Substitutions in a minibinder against a Barstar family protein

Target, a Barstar family protein from Bacteroidota: MDSQIDIAFQALAGGPITMYHDIRILENDLVWYKENNYKVYDFDTTNWTIGQAHSELKKKMGFPHYYGNNLNAFNDCLGDTFTKEMKGQVIVFRHFDKFSKSEKDFCLGLLDIIADVSRSWLLDGERLIGIIQSDDPYISYDKVGGNKPYWNRQEWLDSNRIKK

Starting minibinder, 91 residues: MEVKVVGNEVHLKFTSEIDRVTYYVAYNLDTGRAFALPKEPDDFPYELIQSSLEAELDEEKNTLTVTIRKKLKDKKGNIVYITIIVTVKLN

This is the structural model for those sequences.
Amino acid sequence: MDSQIDIAFQALAGGPITMYHDIRILENDLVWYKENNYKVYDFDTTNWTIGQAHSELKKKMGFPHYYGNNLNAFNDCLGDTFTKEMKGQVIVFRHFDKFSKSEKDFCLGLLDIIADVSRSWLLDGERLIGIIQSDDPYISYDKVGGNKPYWNRQEWLDSNRIKK
Amino acid sequence: MEVKVVGNEVHLKFTSEIDRVTYYVAYNLDTGRAFALPKEPDDFPYELIQSSLEAELDEEKNTLTVTIRKKLKDKKGNIVYITIIVTVKLN
Repeated sequence: MDSQIDIAFQALAGGPITMYHDIRILENDLVWYKENNYKVYDFDTTNWTIGQAHSELKKKMGFPHYYGNNLNAFNDCLGDTFTKEMKGQVIVFRHFDKFSKSEKDFCLGLLDIIADVSRSWLLDGERLIGIIQSDDPYISYDKVGGNKPYWNRQEWLDSNRIKK
Repeated sequence: MEVKVVGNEVHLKFTSEIDRVTYYVAYNLDTGRAFALPKEPDDFPYELIQSSLEAELDEEKNTLTVTIRKKLKDKKGNIVYITIIVTVKLN
């Protein structure tokens, strides 16, 4: 039938959270997701505070007006975005390294929720993928949802990363 | 163990007694490809160095066998290899 590469399958084979550095690599993959029936929620986190994070999540993901601006509320509302109308969903946090260094516990909790929901949805055949884009090519994160996030395999073909 | 068939995929959830990791596995019936999303317990005593997953459908028996192999490093720096094999009947 189809010889097209399933980028979502490749991403999930590495875990529910995938890391990117090179914006161009990320943009190319996001085109694939949009063309393949994935809902993409794309966030620029450059100037985020925790309050702004909740405000933007609520706005872009369509959370109800009673969204409580906390991680438990995020967990509940994210779970409610489940739909069989799409092949899956992708949540992108661009420039996440600065925000995650300043608000480490919040960001790890945010990613932990995404990873747990991703596993829950997978059992029902729906895909949820979290994406972190980091301007720091050497940043690392602790385990989230039992897995350590790692770099998209395309990032290892960039000679600038390999030399360090 | 939980097993669901959704469209052209088989989905499994199981916890291995060998490493105490919970695995969420997807197997594509059309392509024969699979992946696993492991969830390690909070007190997991190993560093994961390398892992692989193989999946084989036996159409005559209607069984799916998933094999997970891991290269782990313990707290003393010793290398530990484990193999996890799960067979599930699809009917």

The target site combined helical residues (Phe9, Leu12, Ala13, Arg119, Leu122, Leu123, Asp124), Arg127 on a strand, and a loop spanning Lys143 to Asn147. The binder met it mainly with strands 1, 2 and 4. All structures and binding outcomes here were computed, not measured. Each candidate was made by substituting binder residues in the baseline, the best design so far, and was compared with it.

Candidate 1 carried F35P and K39L, both in strand 4. Phe35 had rested against target Phe9, Leu12, Ala13 and Leu122, while Lys39 had formed a salt bridge with target Asp116. Predicted affinity decreased, and no reliable binding arrangement emerged. Proline lacks a backbone NH and may have disturbed the strand, though the two effects could not be separated.

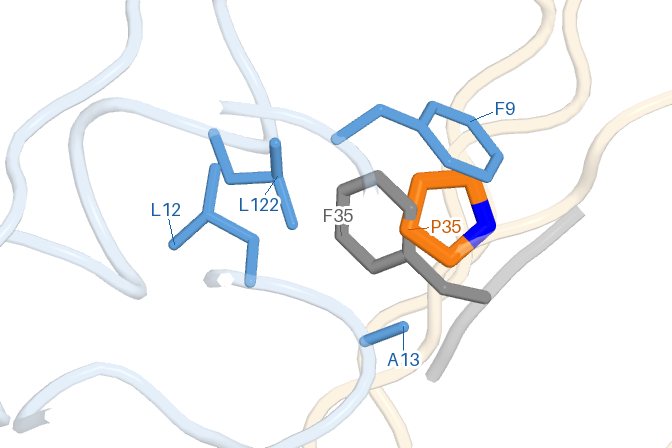
F35P overlaid on the baseline pose near target Phe9, Leu12, Ala13 and Leu122, with the old side chain gray, the new one orange and target residues blue. Here and below, any dashes link polar atoms that lie close in one sampled model; the text counts only contacts that most of the models share.

Candidate 2 paired V6I in strand 1 with F35V. Val6 had touched target Asp124 and Gly125, and Phe35 the hydrophobic patch around target Phe9. This was a poorer predicted binder. Its placement was uncertain, leaving no contacts to explain why two substitutions that preserved hydrophobicity fared badly.

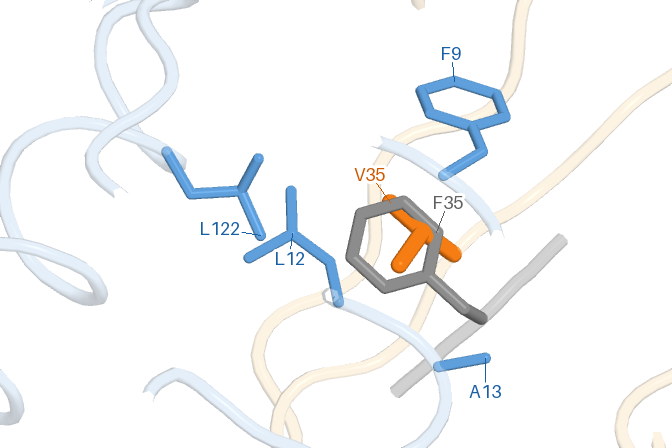
F35V beside target Phe9, Leu12, Ala13 and Leu122.

Candidate 3 introduced V6W and L12P. Val6 had lain against target Asp124 and Gly125, and binder Leu12, in strand 2, had grazed target Leu123. The pair was predicted to be damaging, and the complex was poorly defined. Tryptophan may have been too bulky, or proline may have interrupted the sheet's hydrogen bonding.

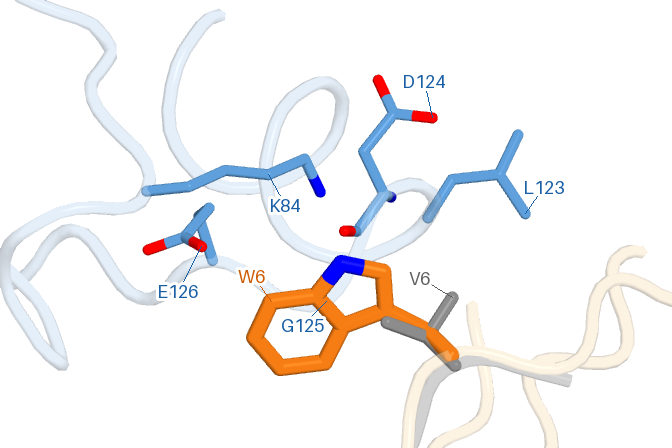
V6W overlaid on the baseline pose, near target Leu123, Asp124 and Gly125.

Candidate 4 altered strand 4 with A36F and P38E. Ala36 had made only marginal contact with target Leu12, and Pro38 had leaned on target Asn147. The result was computed to be unfavorable, with no dependable pose. One possibility was that a phenyl ring did not fit where a methyl group had been.

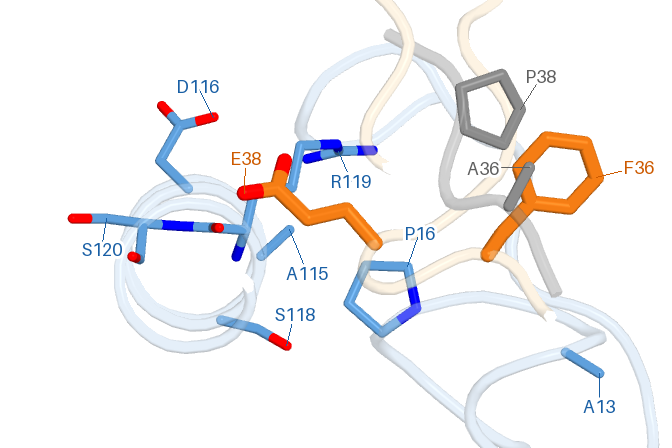
P38E and A36F on the baseline pose, with target Ala13, Pro16, Asp116 and Arg119.

Candidate 5 combined V6I, next to target Asp124, with H11S in strand 2. His11 had hydrogen-bonded to the backbone of target Leu122 and touched target Leu122, Leu123 and Gly125. Predicted affinity decreased. The binder could not be placed with confidence, perhaps because serine was too short to reach that backbone.

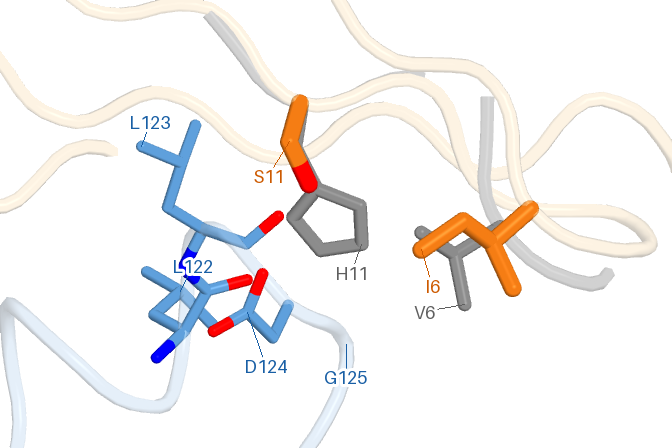
H11S and V6I on the baseline pose, alongside target Leu122 through Gly125.

Candidate 6 carried H11K and F35Y, replacing the histidine bonded to the backbone of target Leu122 and a phenylalanine packed against the same residue. It was a poorer predicted binder, without a settled orientation. Flexible, charged lysine may have suited the backbone contact poorly, and tyrosine may have brought a hydroxyl into nonpolar surroundings.

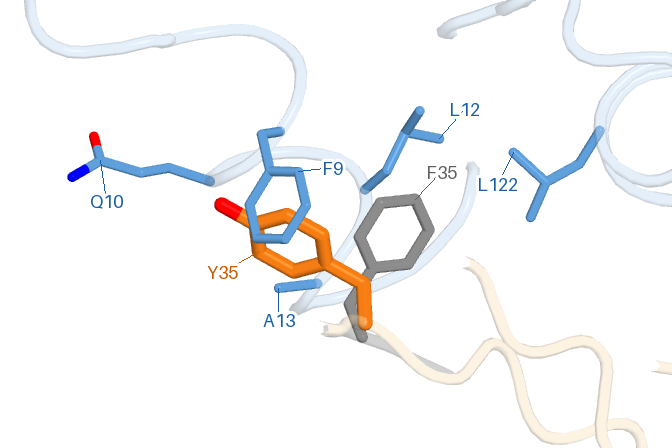
F35Y on the baseline pose, among target Phe9, Leu12, Ala13 and Leu122.

Candidate 7 placed A34Q and L37Y in strand 4. Ala34 had brushed target Phe9, whereas Leu37 had nestled among target Leu12, Gly15, Arg119 and Leu122. These substitutions were computed to be unfavorable. No trustworthy contacts emerged, but the close surroundings of Leu37 suggested little room for tyrosine.

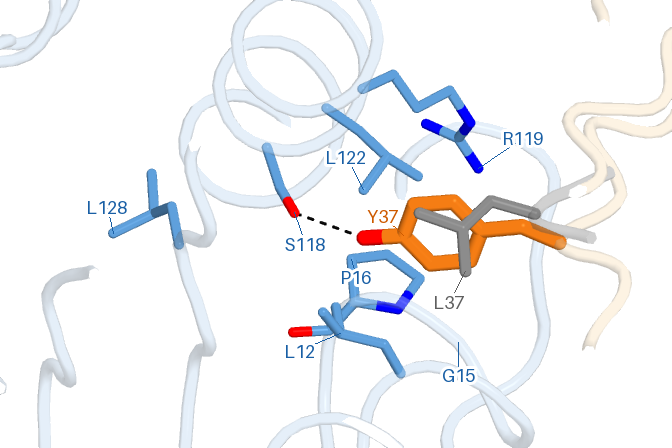
L37Y amid target Leu12, Gly15, Pro16, Arg119 and Leu122.

Candidate 8 exchanged side chains through F35L and L37F. Both original residues had contacted target Leu12 and Leu122. The exchange was predicted to be damaging and left the binding mode unresolved. Since composition was unchanged, the position of each shape probably mattered more than total hydrophobicity.

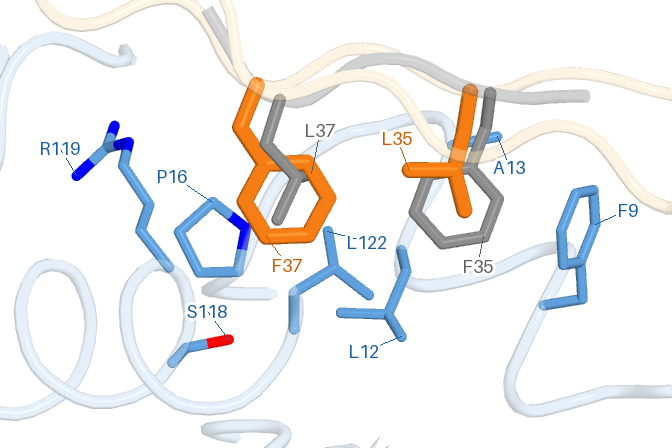
L37F and F35L with target Phe9, Leu12, Arg119 and Leu122.

Candidate 9 joined L12W with E40R. Binder Leu12 had scarcely reached target Leu123. Glu40, in the loop after strand 4, had made a salt bridge with target Lys143 and a backbone hydrogen bond with target Gly146. Predicted affinity decreased, and the pose was unreliable. Arginine may have been repelled by that lysine, or tryptophan may have strained the binder's fold.

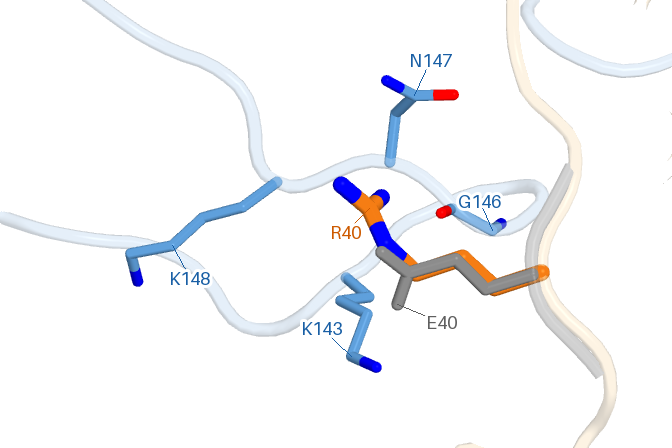
E40R on the baseline pose, near target Lys143, Gly146, Asn147 and Lys148.

Candidate 10 contained V6R and K39E. Val6 had contacted target Asp124 and Gly125, and Lys39 had paired with target Asp116 while touching target Arg119 and Gly145. A poorer predicted binder resulted, with no clear docking geometry. Glutamate beside an aspartate could have been repulsive, and arginine might not have fitted the valine's space.

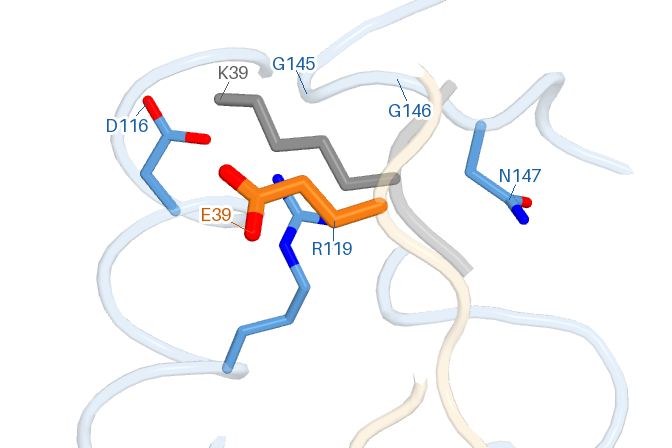
K39E beside target Asp116, Arg119 and Gly145.

Candidate 11 brought together F35M, on the patch around target Phe9, and E40R, at the salt bridge to target Lys143. The combination was computed to be unfavorable. Its interface could not be defined, although the charge reversal was again a plausible cause.

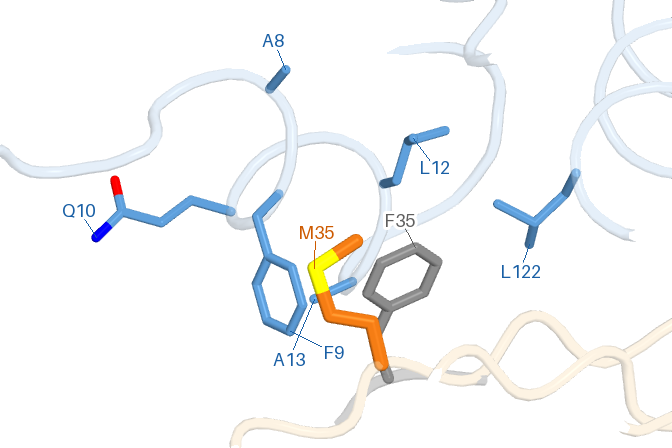
F35M on the baseline pose, facing target Phe9, Leu12, Ala13 and Leu122.

Candidate 12 combined K39L and E40R, replacing the partners of target Asp116 and Lys143, respectively. Predicted affinity decreased, and no convincing complex formed. E40R had now fared poorly with three different companions, which suggested that positive charge was unwelcome there without isolating the effect.

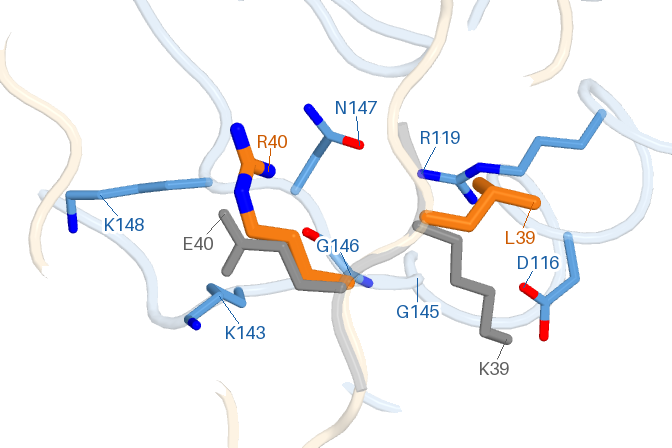
K39L and E40R on the baseline pose, with target Asp116, Arg119 and Lys143.

Candidate 13, still built on the starting design, carried L29M and P38E. Leu29 lay in a loop without persistent target contact, and Pro38 had rested on target Asn147. Predicted affinity increased greatly, and this became the baseline. Met29 also stayed off the target, while Glu38 only skimmed target Arg119, Gly145 and Asn147, so the contacts did not explain the gain. Replacing proline may have freed the backbone to fit the target loop. If so, A36F had probably been the liability in candidate 4, but a contribution from Met29 could not be excluded.

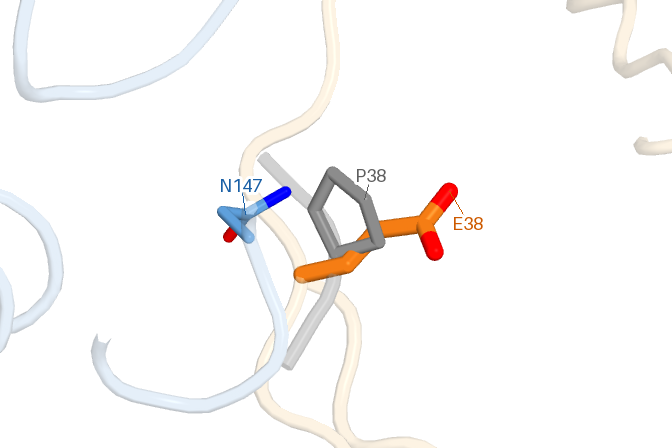
P38E next to target Asn147.

Candidate 14 made E9A and K13N in strand 2. Glu9 had formed a salt bridge with target Arg127, and Lys13 had lain against target Leu123. The pair was predicted to be severely damaging, with no reliable placement. Shortening both side chains may have removed charge pairing and packing together.

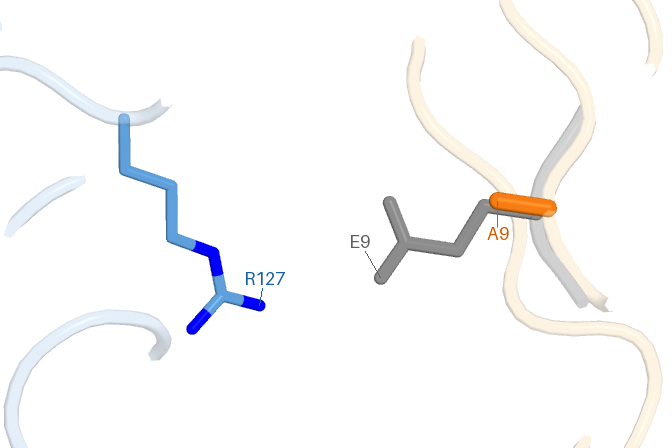
E9A overlaid on the baseline pose, opposite target Arg127.

Candidate 15 carried V6L and Y24F. In this baseline Val6 had touched target Gly125, and Tyr24, in strand 3, had contacted target Arg119. It was a far poorer predicted binder, and its pose was uncertain. The tyrosine hydroxyl may have mattered, or leucine may have fitted worse than the compact, strand-favoring valine.

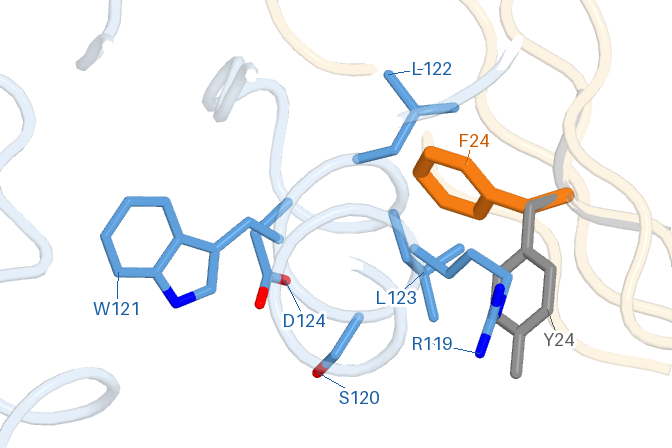
Y24F on the baseline pose, near target Arg119 through Asp124.

Candidate 16 combined H11N and F35V. His11 had bonded to the backbone of target Leu122, and Phe35 had covered target Phe9, Leu12, Ala13 and Leu122. The pair was predicted to be highly advantageous and was carried forward. Asn11 hydrogen-bonded to the backbones of target Leu122 and Leu123, and Val35 kept the phenylalanine's partners. Binder Leu37 gained contact with target Ser118, while binder Glu9 lost its bridge to target Arg127. The amide probably suited the exposed backbone, and the smaller valine may have allowed closer seating. F35V had also appeared in the unfavorable candidate 2, so its value could not be judged apart from the accompanying substitutions.

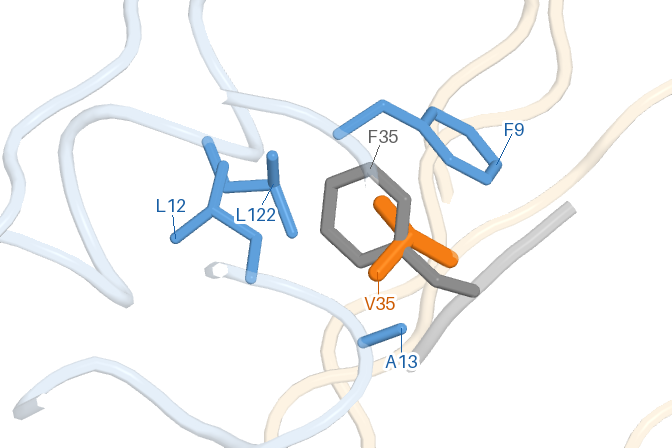
F35V against target Phe9, Leu12, Ala13 and Leu122.

Candidate 17 introduced T31L in a loop and L48D in strand 5. Neither original residue had touched the target consistently. Predicted affinity increased, and both substitutions entered the baseline. Leu31 packed against target Phe9, and Asp48 formed a salt bridge with target Lys143. Elsewhere, binder Asn28 reached target Phe9 as binder Arg33 left it, and binder Leu37 picked up target Pro16. The bridge from Glu9 to target Arg127 returned, while that from Lys39 to target Asp116 disappeared. Either substitution could have helped by extending the interface with matching chemistry, leucine against an aromatic ring or aspartate against a positive charge.

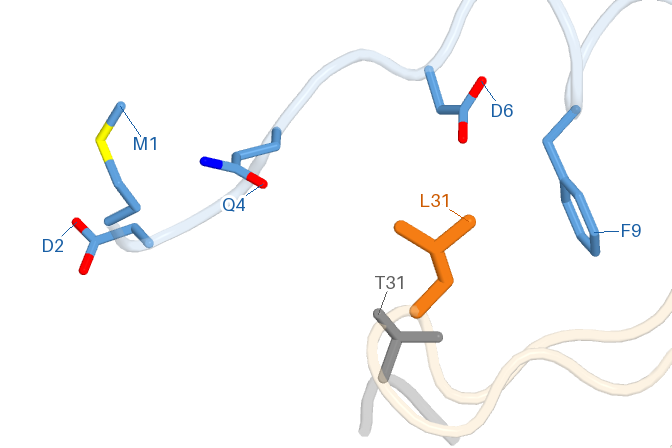
T31L near target Gln4, Asp6 and Phe9.

Candidate 18 carried K4P and E40Y. Lys4, in strand 1, had touched target Leu123 and formed a salt bridge with target Asp124, while Glu40 had paired with target Lys143. Predicted affinity decreased sharply. Pro4 made no lasting contact, and Tyr40 met target Gly146 through packing and a backbone hydrogen bond but no longer engaged target Lys143. Binder Val6 lost target Asp124 and Gly125, and binder Asn11 lost its bond to target Leu123, although Lys39 regained target Asp116. Proline probably loosened strand 1 and its neighbor, and losing the acidic side chain may have added to the cost.

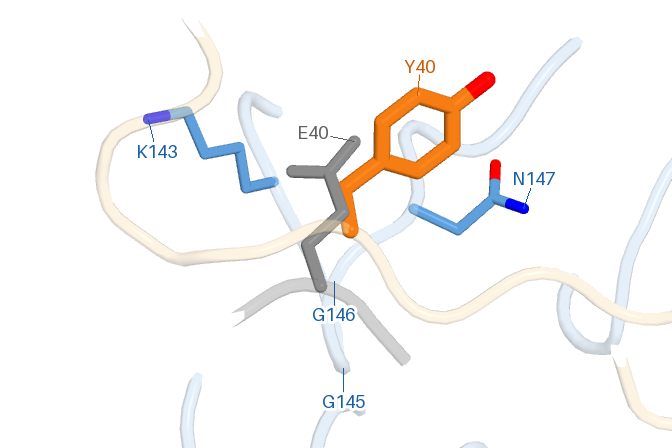
E40Y beside target Lys143, Gly145, Gly146 and Asn147.

The best design was candidate 17, which retained H11N, L29M, T31L, F35V, P38E and L48D. It was a far better predicted binder than the starting design, with a confidently modelled interface.

Final sequence: MEVKVVGNEVNLKFTSEIDRVTYYVAYNMDLGRAVALEKEPDDFPYEDIQSSLEAELDEEKNTLTVTIRKKLKDKKGNIVYITIIVTVKLN

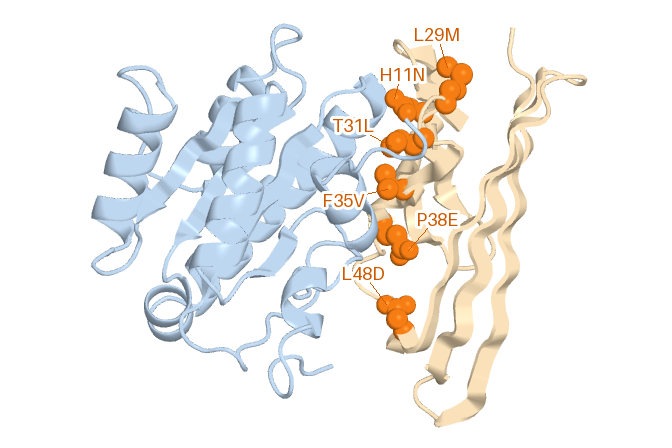
The whole final complex, with the target pale blue, the binder pale orange and side chains that differ from the start shown as orange spheres.

Overall, the predictions favored moderately sized aliphatic side chains on the target's hydrophobic patch. Binder Leu31 and Val35 covered target Phe9, and binder Leu37 sat among target Leu12, Pro16, Arg119 and Leu122. Nearby, they favored Asn11 as a hydrogen-bond partner for the backbone of target Leu122 and Leu123, supported by compact Val6, Lys13 against target Leu123 and Tyr24 against target Arg119. In the final model, binder Glu38 made backbone hydrogen bonds to target Gly146 and Asn147, suggesting that an available backbone mattered at that position.

Around this core, the predictions favored complementary charges: Lys4 for target Asp124, Glu9 for target Arg127, and Glu40 and Asp48 for target Lys143. Not every salt bridge seemed essential, since those of binder Glu9 and Lys39 each vanished in an improved candidate. The predictions argued against new prolines in the strands, larger residues at position 6, aromatic rings at position 37, and replacing Lys39 or Glu40. Because every candidate changed two residues, these preferences remained inferences about individual positions.